# Mutations in a minibinder against an actinomycete kinase

The target was a kinase from Actinomycetes, or possibly one domain of it: MEERRRRASGQPTVHLLCGLPGAGKTTVARQLEAGLPAVRFSLDEWMLRLYPDLHFASGNYAELAEACKSLMWDTALQILPAGTDVVLDWNQWSRERRAVWAGRAEAAGAAVVVHYVRTPLQTSIERVAARAGRREAGSHRLEEADVRHMAGIFQEPEPSEGLRILS

Starting minibinder: GIKYYELLGKTIKAESLKDLKWLAAGVFYEYANKHGLDFDEAKAVVDSSDLDEDVKIFAKNFLAINM

The predicted pose of the binder on its target:
């Protein structure tokens, strides 16, 4: 059993993403999904599809988002032993968050790659503004000030984290 | 008006309610990361703070997405 499993499928990888809003993280996540045996989990897509009228200011948003992430991870735990990669399509803003998710992946027997999607702050602001200008029913729109705040809490991944970082 | 708030040993200089929401969420996020808190522990820290309920809701929702 163990020998056949090792010979039949290599160690799967959990792909983590980080970068500023508008950096193109979802583009990279979709490229991984298309180019690998991989399943992509998008928190934004699940929340919007399951709860199309839910606003970020809602008192129950946190509980529903946590439930989605729990189900996504429970599903990932069934996928990884089959030798299929998992892409967590949400932002891993801080060193601590990358470490936590990497630890979960390693406990499941998976390798970890952090995809750092680099984008200048001004480019991120312009892309977010362009998305807010399109007609979008019921969704919260990010403004320049929101992007600047998020940039202030973003911790750029560094080699000292001990993770494999691809840019 | 600019208003000043003390939160978890940090001074917050907020120019609006929206600004306060973002800055407070950032303080809670950095605190949770520094102390290795999980979401339930971080949520408890938010709930124990002396901030208005709408600021606490925003912070918890921010933490849920980003933790």
């Amino acid at each position: 059993m163990e020998e056949r499993r090792r010979r039949a499928s290599g160690q799967p990888t959990v792909h983590l993403l980080c970068g500023l809003p508008g950096a193109g993280k979802t583009t990279v996540a979709r490229q991984l999904e298309a180019g690998l045996p991989a399943v992509r989990f998008s928190l934004d897509e699940w929340m919007l599809r399951l709860y199309p009228d839910l606003h970020f200011a809602s008192g129950n948003y946190a509980e529903l988002a946590e439930a989605c992430k729990s189900l996504m991870w429970d599903t990932a735990l069934q996928i990884l032993p089959a030798g299929t990669d998992v892409v967590l399509d949400w932002n891993q803003w801080s060193r601590e968050r990358r470490a936590v998710w990497a630890g979960r992946a390693e406990a499941a027997g998976a390798a970890v790659v952090v995809h750092y999607v680099r984008t200048p702050l001004q480019t991120s602001i312009e892309r977010v503004a362009a998305r807010a200008g399109r007609r979008e029913a019921g969704s919260h729109r990010l403004e320049e000030a929101d992007v600047r705040h998020m940039a202030g809490i973003f911790q750029e991944p560094e080699p000292s984290e001990g993770l494999r970082i691809l840019s | 008006g600019i208003k000043y708030y003390e939160l978890l040993g940090k001074t917050i200089k907020a120019e609006s309610l929206k600004d306060l929401k973002w800055l407070a969420a950032g303080v809670f996020y950095e605190y949770a990361n520094k102390h290795g808190l999980d979401f339930d522990e971080a949520k408890a820290v938010v709930d124990s703070s002396d901030l208005d309920e709408d600021v606490k809701i925003f912070a918890k929702n921010f933490l849920a997405i980003n933790m």

All structures and outcomes described here were predicted by computation, and none was verified by measurement.

## p.Tyr29Thr

Tyr29, in binder helix 1, lay against target Trp93, Ser94, Arg97 and Ile153 and hydrogen-bonded to Ser94. With threonine in its place, the variant was inferior by the score to the starting design, which was retained. No binding mode could be assigned with confidence. The short, β-branched threonine probably gave up much of the ring's packing with nothing to compensate, and it may also have suited the helix poorly.

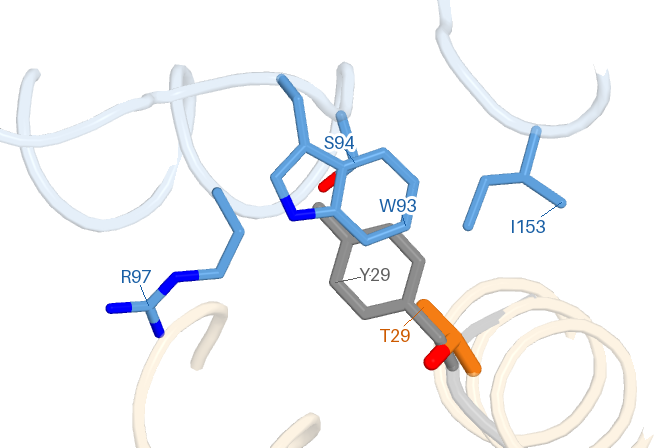
Close-up of p.Tyr29Thr, with the old side chain in gray, the new one in orange and target Trp93, Ser94, Arg97 and Ile153 in blue. Here and below, any dashes link polar atoms that lie close in one sampled model; the text goes by what most predictions agree on, which may be fewer bonds.

## p.Gly36Leu

Leucine replaced Gly36, a binder loop residue that only grazed target Glu96. Predicted binding was essentially unchanged, and the mutation was not kept. Leu36 made equally marginal contact, perhaps because a hydrocarbon side chain had little to offer a carboxylate.

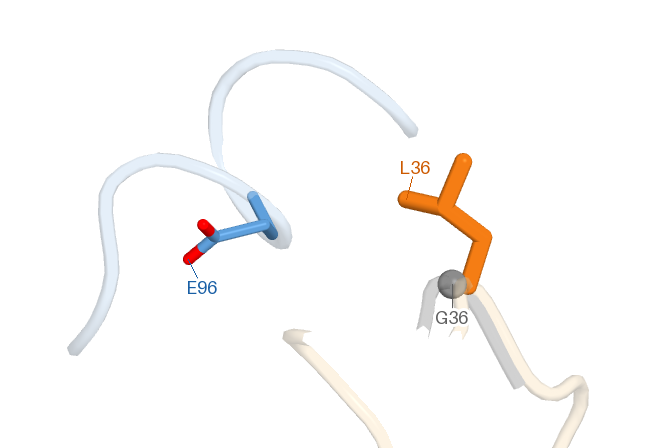
The p.Gly36Leu mutation beside target Glu96.

## p.Trp22Phe/p.Ile65Met

Trp22, in binder helix 1, hydrogen-bonded to target Asp146 and rested against Asp146, His149 and Met150. Ile65, in binder helix 3, contacted target Leu43, Phe56 and Tyr61, and its backbone hydrogen-bonded to Lys69. The predicted effect of changing them to phenylalanine and methionine was strongly negative, so the starting design remained the best design so far. The modelled complex was too uncertain to interpret. Phenylalanine lacks the indole hydrogen-bond donor and methionine is more flexible than isoleucine, and either difference could have contributed.

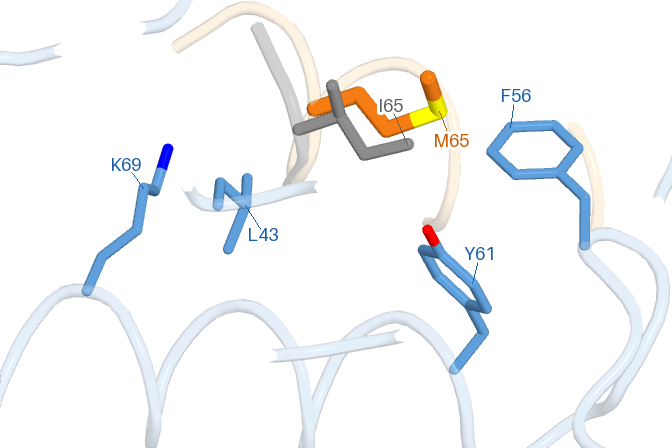
The p.Ile65Met mutation with target Leu43, Phe56, Tyr61 and Lys69, the variant superimposed on the earlier design's pose.

## p.Phe58Ile/p.Phe62Leu

Two aromatic residues of binder helix 3 became aliphatic: Phe58, which contacted target Phe56, and Phe62, which contacted target Ile153. Predicted binding was greatly reduced, and the pair was discarded. The binder could no longer be placed reliably. The broad rings may have covered these hydrophobic residues better than smaller side chains could, although neither mutation was examined alone.

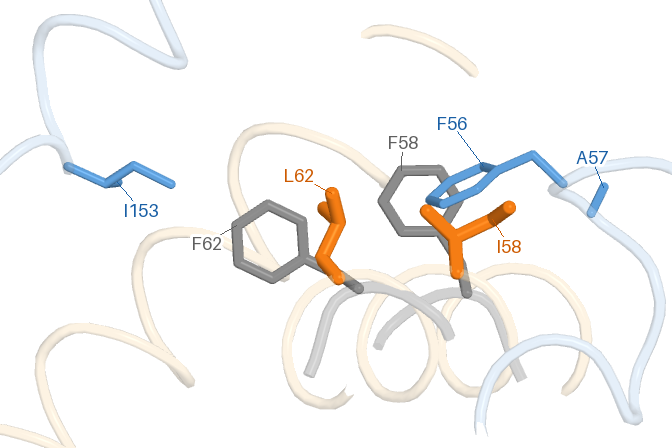
The p.Phe58Ile/p.Phe62Leu mutations with target Phe56, Ala57 and Ile153.

## p.Glu30Arg

This mutation reversed the charge of Glu30, in binder helix 1, which lay just within reach of target Gly152 and Ile153. The variant was comparable by the score to the starting design and was not adopted. Arg30 skimmed the same uncharged residues, which suggested that neither charge had a partner there.

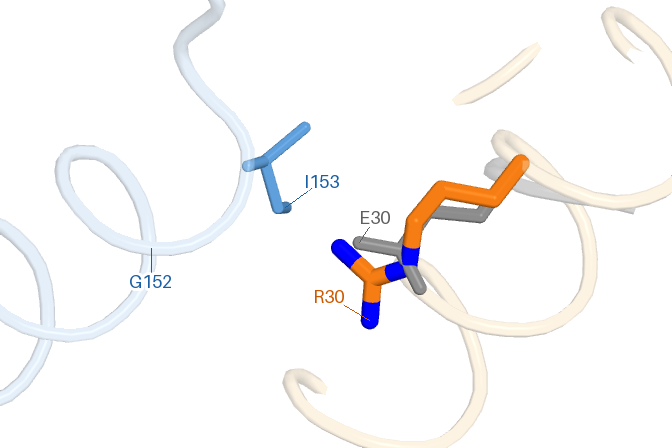
The p.Glu30Arg mutation near target Gly152 and Ile153.

## p.Met67Phe

Phenylalanine replaced the binder's C-terminal Met67, which leaned on target Arg97 and made backbone hydrogen bonds to Arg97 and Trp101. Predicted binding was greatly improved, and this variant became the best design so far. Phe67 kept the packing against Arg97 and the bond to Trp101, though not the bond to Arg97. A rigid aromatic face may have suited the arginine better than a flexible thioether did, possibly through a cation–π interaction.

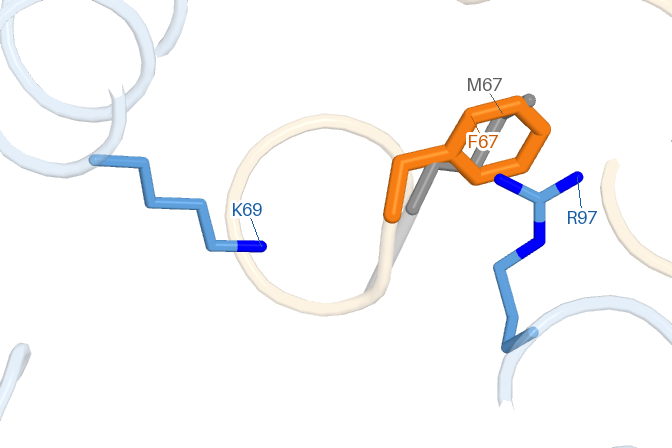
The p.Met67Phe mutation with target Lys69 and Arg97.

## p.Trp22Lys/p.Asn61Met

In the Phe67 design, lysine replaced binder Trp22, which engaged target Asp146, His149 and Met150, and methionine replaced Asn61 in binder helix 3. The asparagine hydrogen-bonded to the backbone of target Phe56, Ser58 and Ala62 and nestled against Phe56 and Tyr61. The variant was far inferior by the score and was dropped. Its position on the target was uncertain. Loss of the indole surface, of the amide's hydrogen bonds or of both was a plausible cause.

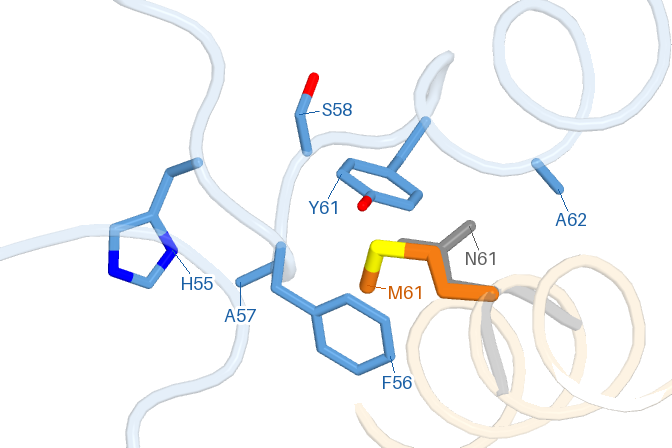
The p.Asn61Met mutation with target His55, Phe56, Ala57, Ser58, Tyr61 and Ala62, the variant overlaid on the earlier design's pose.

## p.Asn61Leu

Binder Asn61, with its hydrogen bonds to the target backbone, was next changed alone to leucine. The predicted effect was strongly negative, and asparagine was retained. No dependable model of the complex emerged. Leucine resembles asparagine in size, but its side chain cannot form hydrogen bonds, so the amide probably mattered more than bulk. Backbone groups in a target loop often need polar partners once a binder covers them.

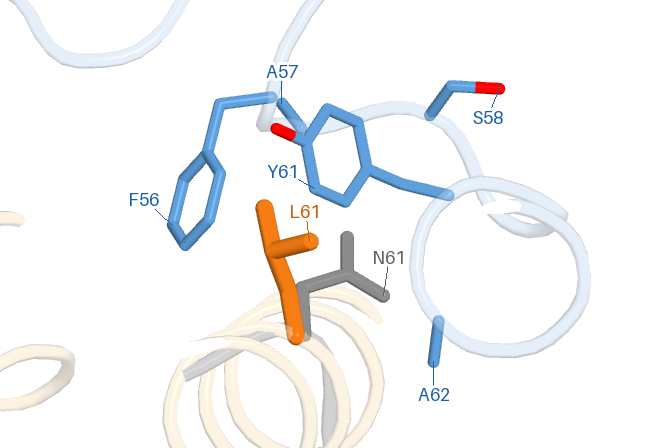
The p.Asn61Leu mutation with target Phe56, Ala57, Ser58, Tyr61 and Ala62, the variant superimposed on the earlier design's pose.

## p.Lys60Met

Lys60, in binder helix 3, had only glancing contact with target Ala62. Methionine there left predicted binding about the same and was not carried forward. Met60 settled against Ala62, as did binder Phe39, and binder Trp22 reached target Ile153. However, binder Tyr29 lost its hydrogen bonding to target Ser94, and binder Ile65 lost contact with target Leu43. These gains and losses may have cancelled out.

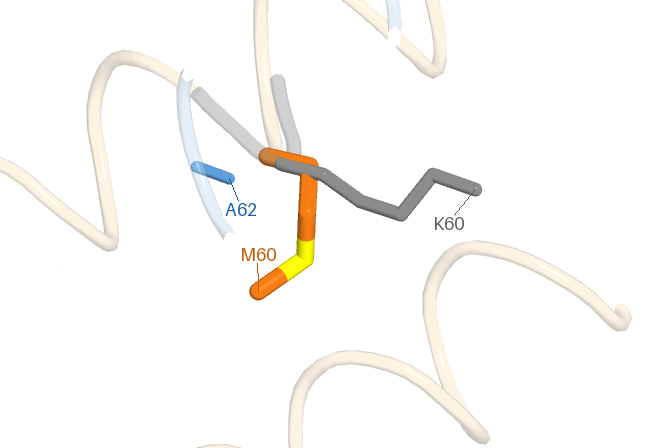
The p.Lys60Met mutation beside target Ala62.

## p.Phe39Asn/p.Ile57Leu

Phe39, in binder helix 2, lay against target Glu66, and Ile57, in binder helix 3, against target Gly59. With asparagine and leucine at these positions, predicted binding was sharply reduced, and neither was kept. Both new residues retained the old partners. Binder Ala64 gained contact with target Glu66 and binder Phe67 a backbone hydrogen bond to target Arg97, while binder Ile65 parted from target Leu43. These modest shifts did not explain so large a decline.

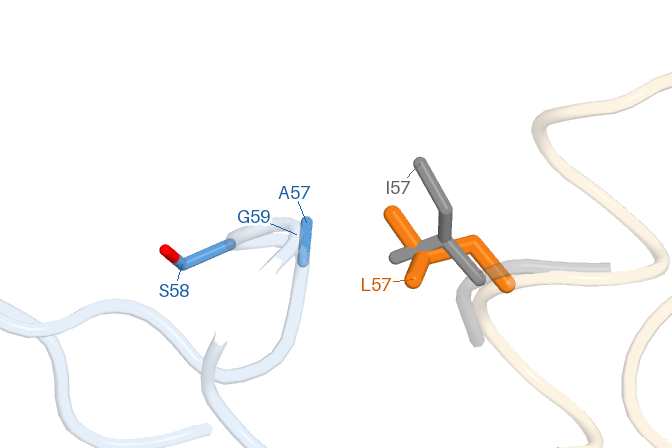
The p.Ile57Leu mutation with target Ala57, Ser58 and Gly59.

## p.Glu30Lys/p.Asn61Val

Lysine replaced binder Glu30, at the fringe of target Gly152 and Ile153, and valine replaced binder Asn61, which bonded to the backbone of target Phe56, Ser58 and Ala62. By the score, the variant was far inferior to the best design so far, and it was set aside. Its contacts could not be established. Given the neutral arginine at position 30 and the damaging leucine at 61, loss of the amide was the likelier cause, though this pair did not isolate it.

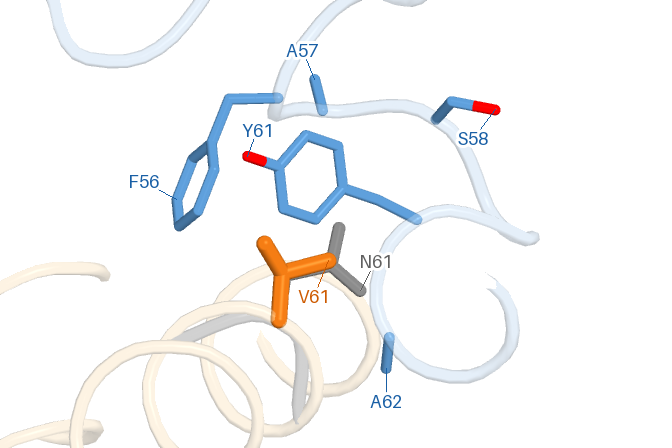
The p.Asn61Val mutation with target Phe56, Ala57, Ser58, Tyr61 and Ala62, the variant overlaid on the earlier design's pose.

## p.Leu23Asn/p.Gly36His

Leu23, in binder helix 1, rested on target His149, and binder Gly36 scarcely reached target Glu96. Changing them to asparagine and histidine had a positive predicted effect, and both joined Phe67 in the best design so far. Asn23 hydrogen-bonded to His149, while His36 both lay against Glu96 and hydrogen-bonded to it, which leucine had not done. Polar partners apparently suited these polar target residues, but the share due to each mutation was unknown.

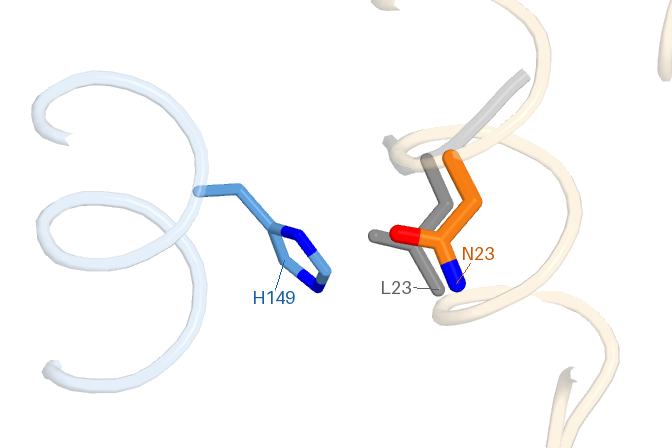
The p.Leu23Asn mutation beside target His149.

## p.Asn33Met/p.Phe62Leu

Asn33, in binder helix 1, hydrogen-bonded to target Ser94 and Arg97 and touched Glu96, while binder Phe62 contacted target Ile153. Substituting methionine and leucine greatly reduced predicted binding, and the variant was rejected. Met33 lay against Glu96 and Arg97 without hydrogen bonds, and Leu62 met target Phe56 instead of Ile153. Binder Asn23 also lost its bond to target His149, and binder His36 its packing on Glu96. Either mutation could have been responsible, although both variants containing Leu62 had fared very poorly.

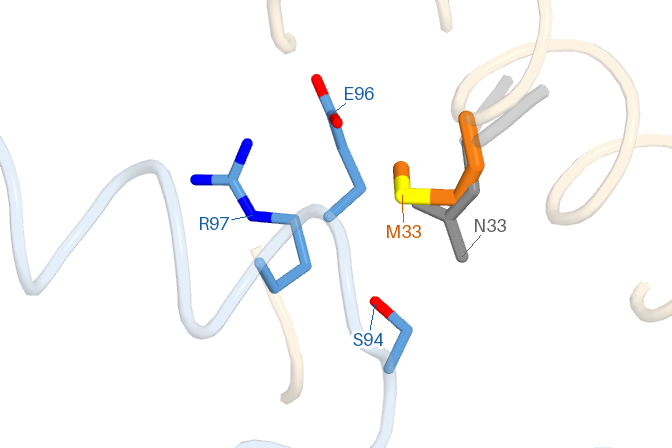
The p.Asn33Met mutation with target Ser94, Glu96 and Arg97.

## p.Lys18Arg

Arginine replaced Lys18, in binder helix 1, which formed salt bridges with target Glu143 and Asp146. The predicted effect was roughly neutral, so lysine stayed. Arg18 preserved both bridges, packed against Glu143 and added a hydrogen bond to the backbone of target Arg141. The positive charge common to both residues probably supplied most of what this acidic patch rewarded.

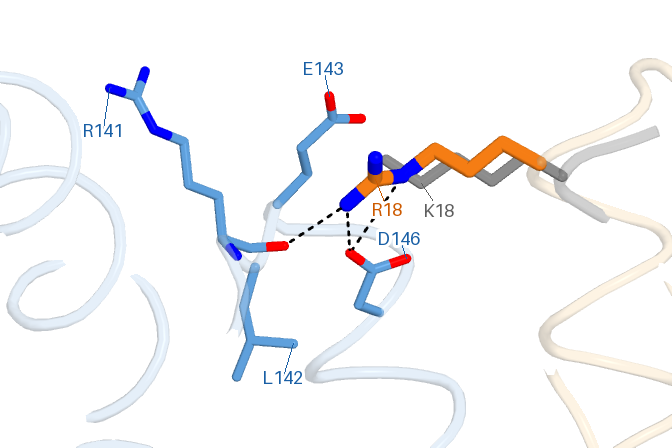
The p.Lys18Arg mutation with target Arg141, Leu142, Glu143 and Asp146.

## p.Tyr29Ala/p.Ile65Arg

Alanine replaced binder Tyr29, which covered target Trp93, Ser94, Arg97 and Ile153, and arginine replaced binder Ile65, which contacted target Leu43, Phe56 and Tyr61. The variant was superior by the score and became the best design so far. Arg65 formed a salt bridge with target Asp44 while still lying against Phe56 and Tyr61, and Ala29 touched only Trp93. Binder Asn33 gained packing, and binder Asn66 a backbone hydrogen bond, with that tryptophan. Binder Lys18 lost its bridge to target Asp146, and binder Trp22 its contact with target Met150.

The new salt bridge may have outweighed the loss of the tyrosine ring, or alanine may have fitted the helix better than threonine had. Neither mutation was tried separately.

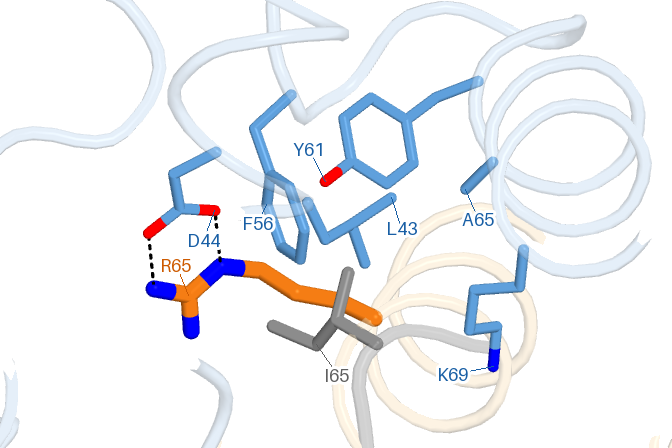
The p.Ile65Arg mutation with target Leu43, Asp44, Phe56, Tyr61, Ala65 and Lys69.

## p.Ile57Met/p.Ala64Val

In binder helix 3, Ile57 contacted target Gly59, and Ala64 sat against target Ala62 with a backbone hydrogen bond to Lys69. The predicted effect of introducing methionine and valine was strongly negative, and the pair was not kept. Binder Met57 spread over target Ala57, Ser58 and Gly59, and binder Val64 added contacts with target Tyr61, Ala65 and Glu66. Binder Lys18 regained its bridge to target Asp146, but binder Glu30, Asn33 and Phe58 lost their packing against target Ile153, Trp93 and Phe56, respectively. Longer or bulkier side chains may have levered the rest of the binder out of position.

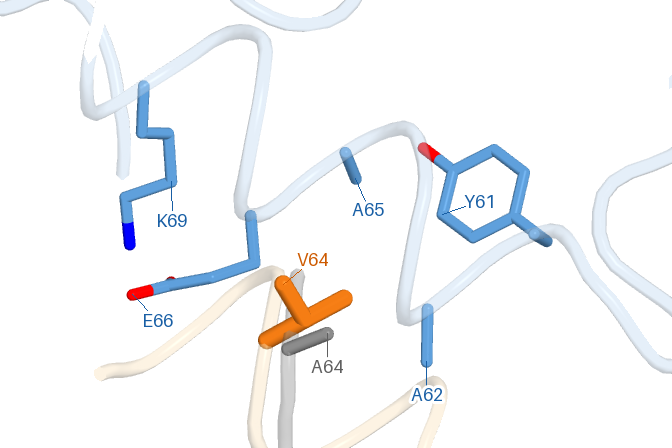
The p.Ala64Val mutation with target Tyr61, Ala62, Ala65, Glu66 and Lys69.

## The design carrying p.Leu23Asn/p.Tyr29Ala/p.Gly36His/p.Ile65Arg/p.Met67Phe

The best design overall combined these five mutations. It was far superior by the score to the starting design, and its interface was predicted with confidence.

Final sequence: GIKYYELLGKTIKAESLKDLKWNAAGVFAEYANKHHLDFDEAKAVVDSSDLDEDVKIFAKNFLARNF

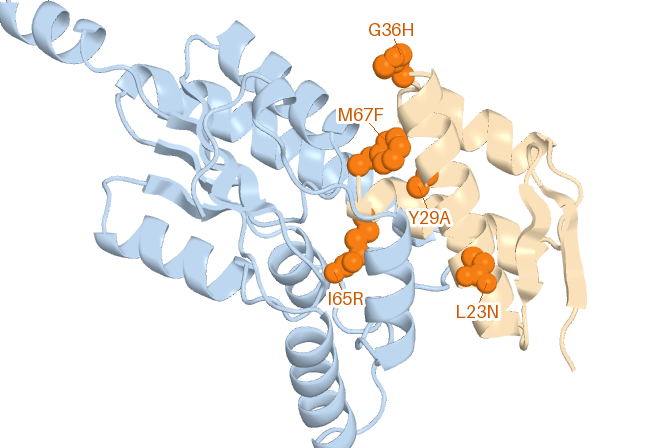
The whole final complex, with the target in pale blue, the binder in pale orange and side chains that differ from the start as orange spheres.

## What the predictions favored

The predictions favored aromatic packing combined with well-placed polar groups. The clearest evidence came from single mutations, which supported an amide at binder position 61, bonding to the backbone of target Phe56, Ser58 and Ala62, and an aromatic ring at position 67, against target Arg97. Paired mutations suggested keeping binder Trp22 against target Asp146 and His149, binder Phe58 against target Phe56, and binder Phe62 against target His149, Met150 and Ile153.

Among polar residues, the favored design placed binder Asn33 by target Ser94 and Arg97, and binder His36 by target Glu96. Binder Asn23 arrived with His36, although its hydrogen bond was not evident in the final complex. Positive side chains at binder positions 18 and 65 met target Glu143 and Asp44, respectively, with Arg65 favored in combination with binder Ala29.

The mutations tried alone at binder positions 18, 30 and 60 offered no predicted gain. The predictions disfavored hydrophobic replacements for binder Asn61, threonine at position 29, the pairs that removed aromatic rings at 22, 39, 58 or 62, and methionine at 57 together with valine at 64, where extra local contact came with lost packing elsewhere.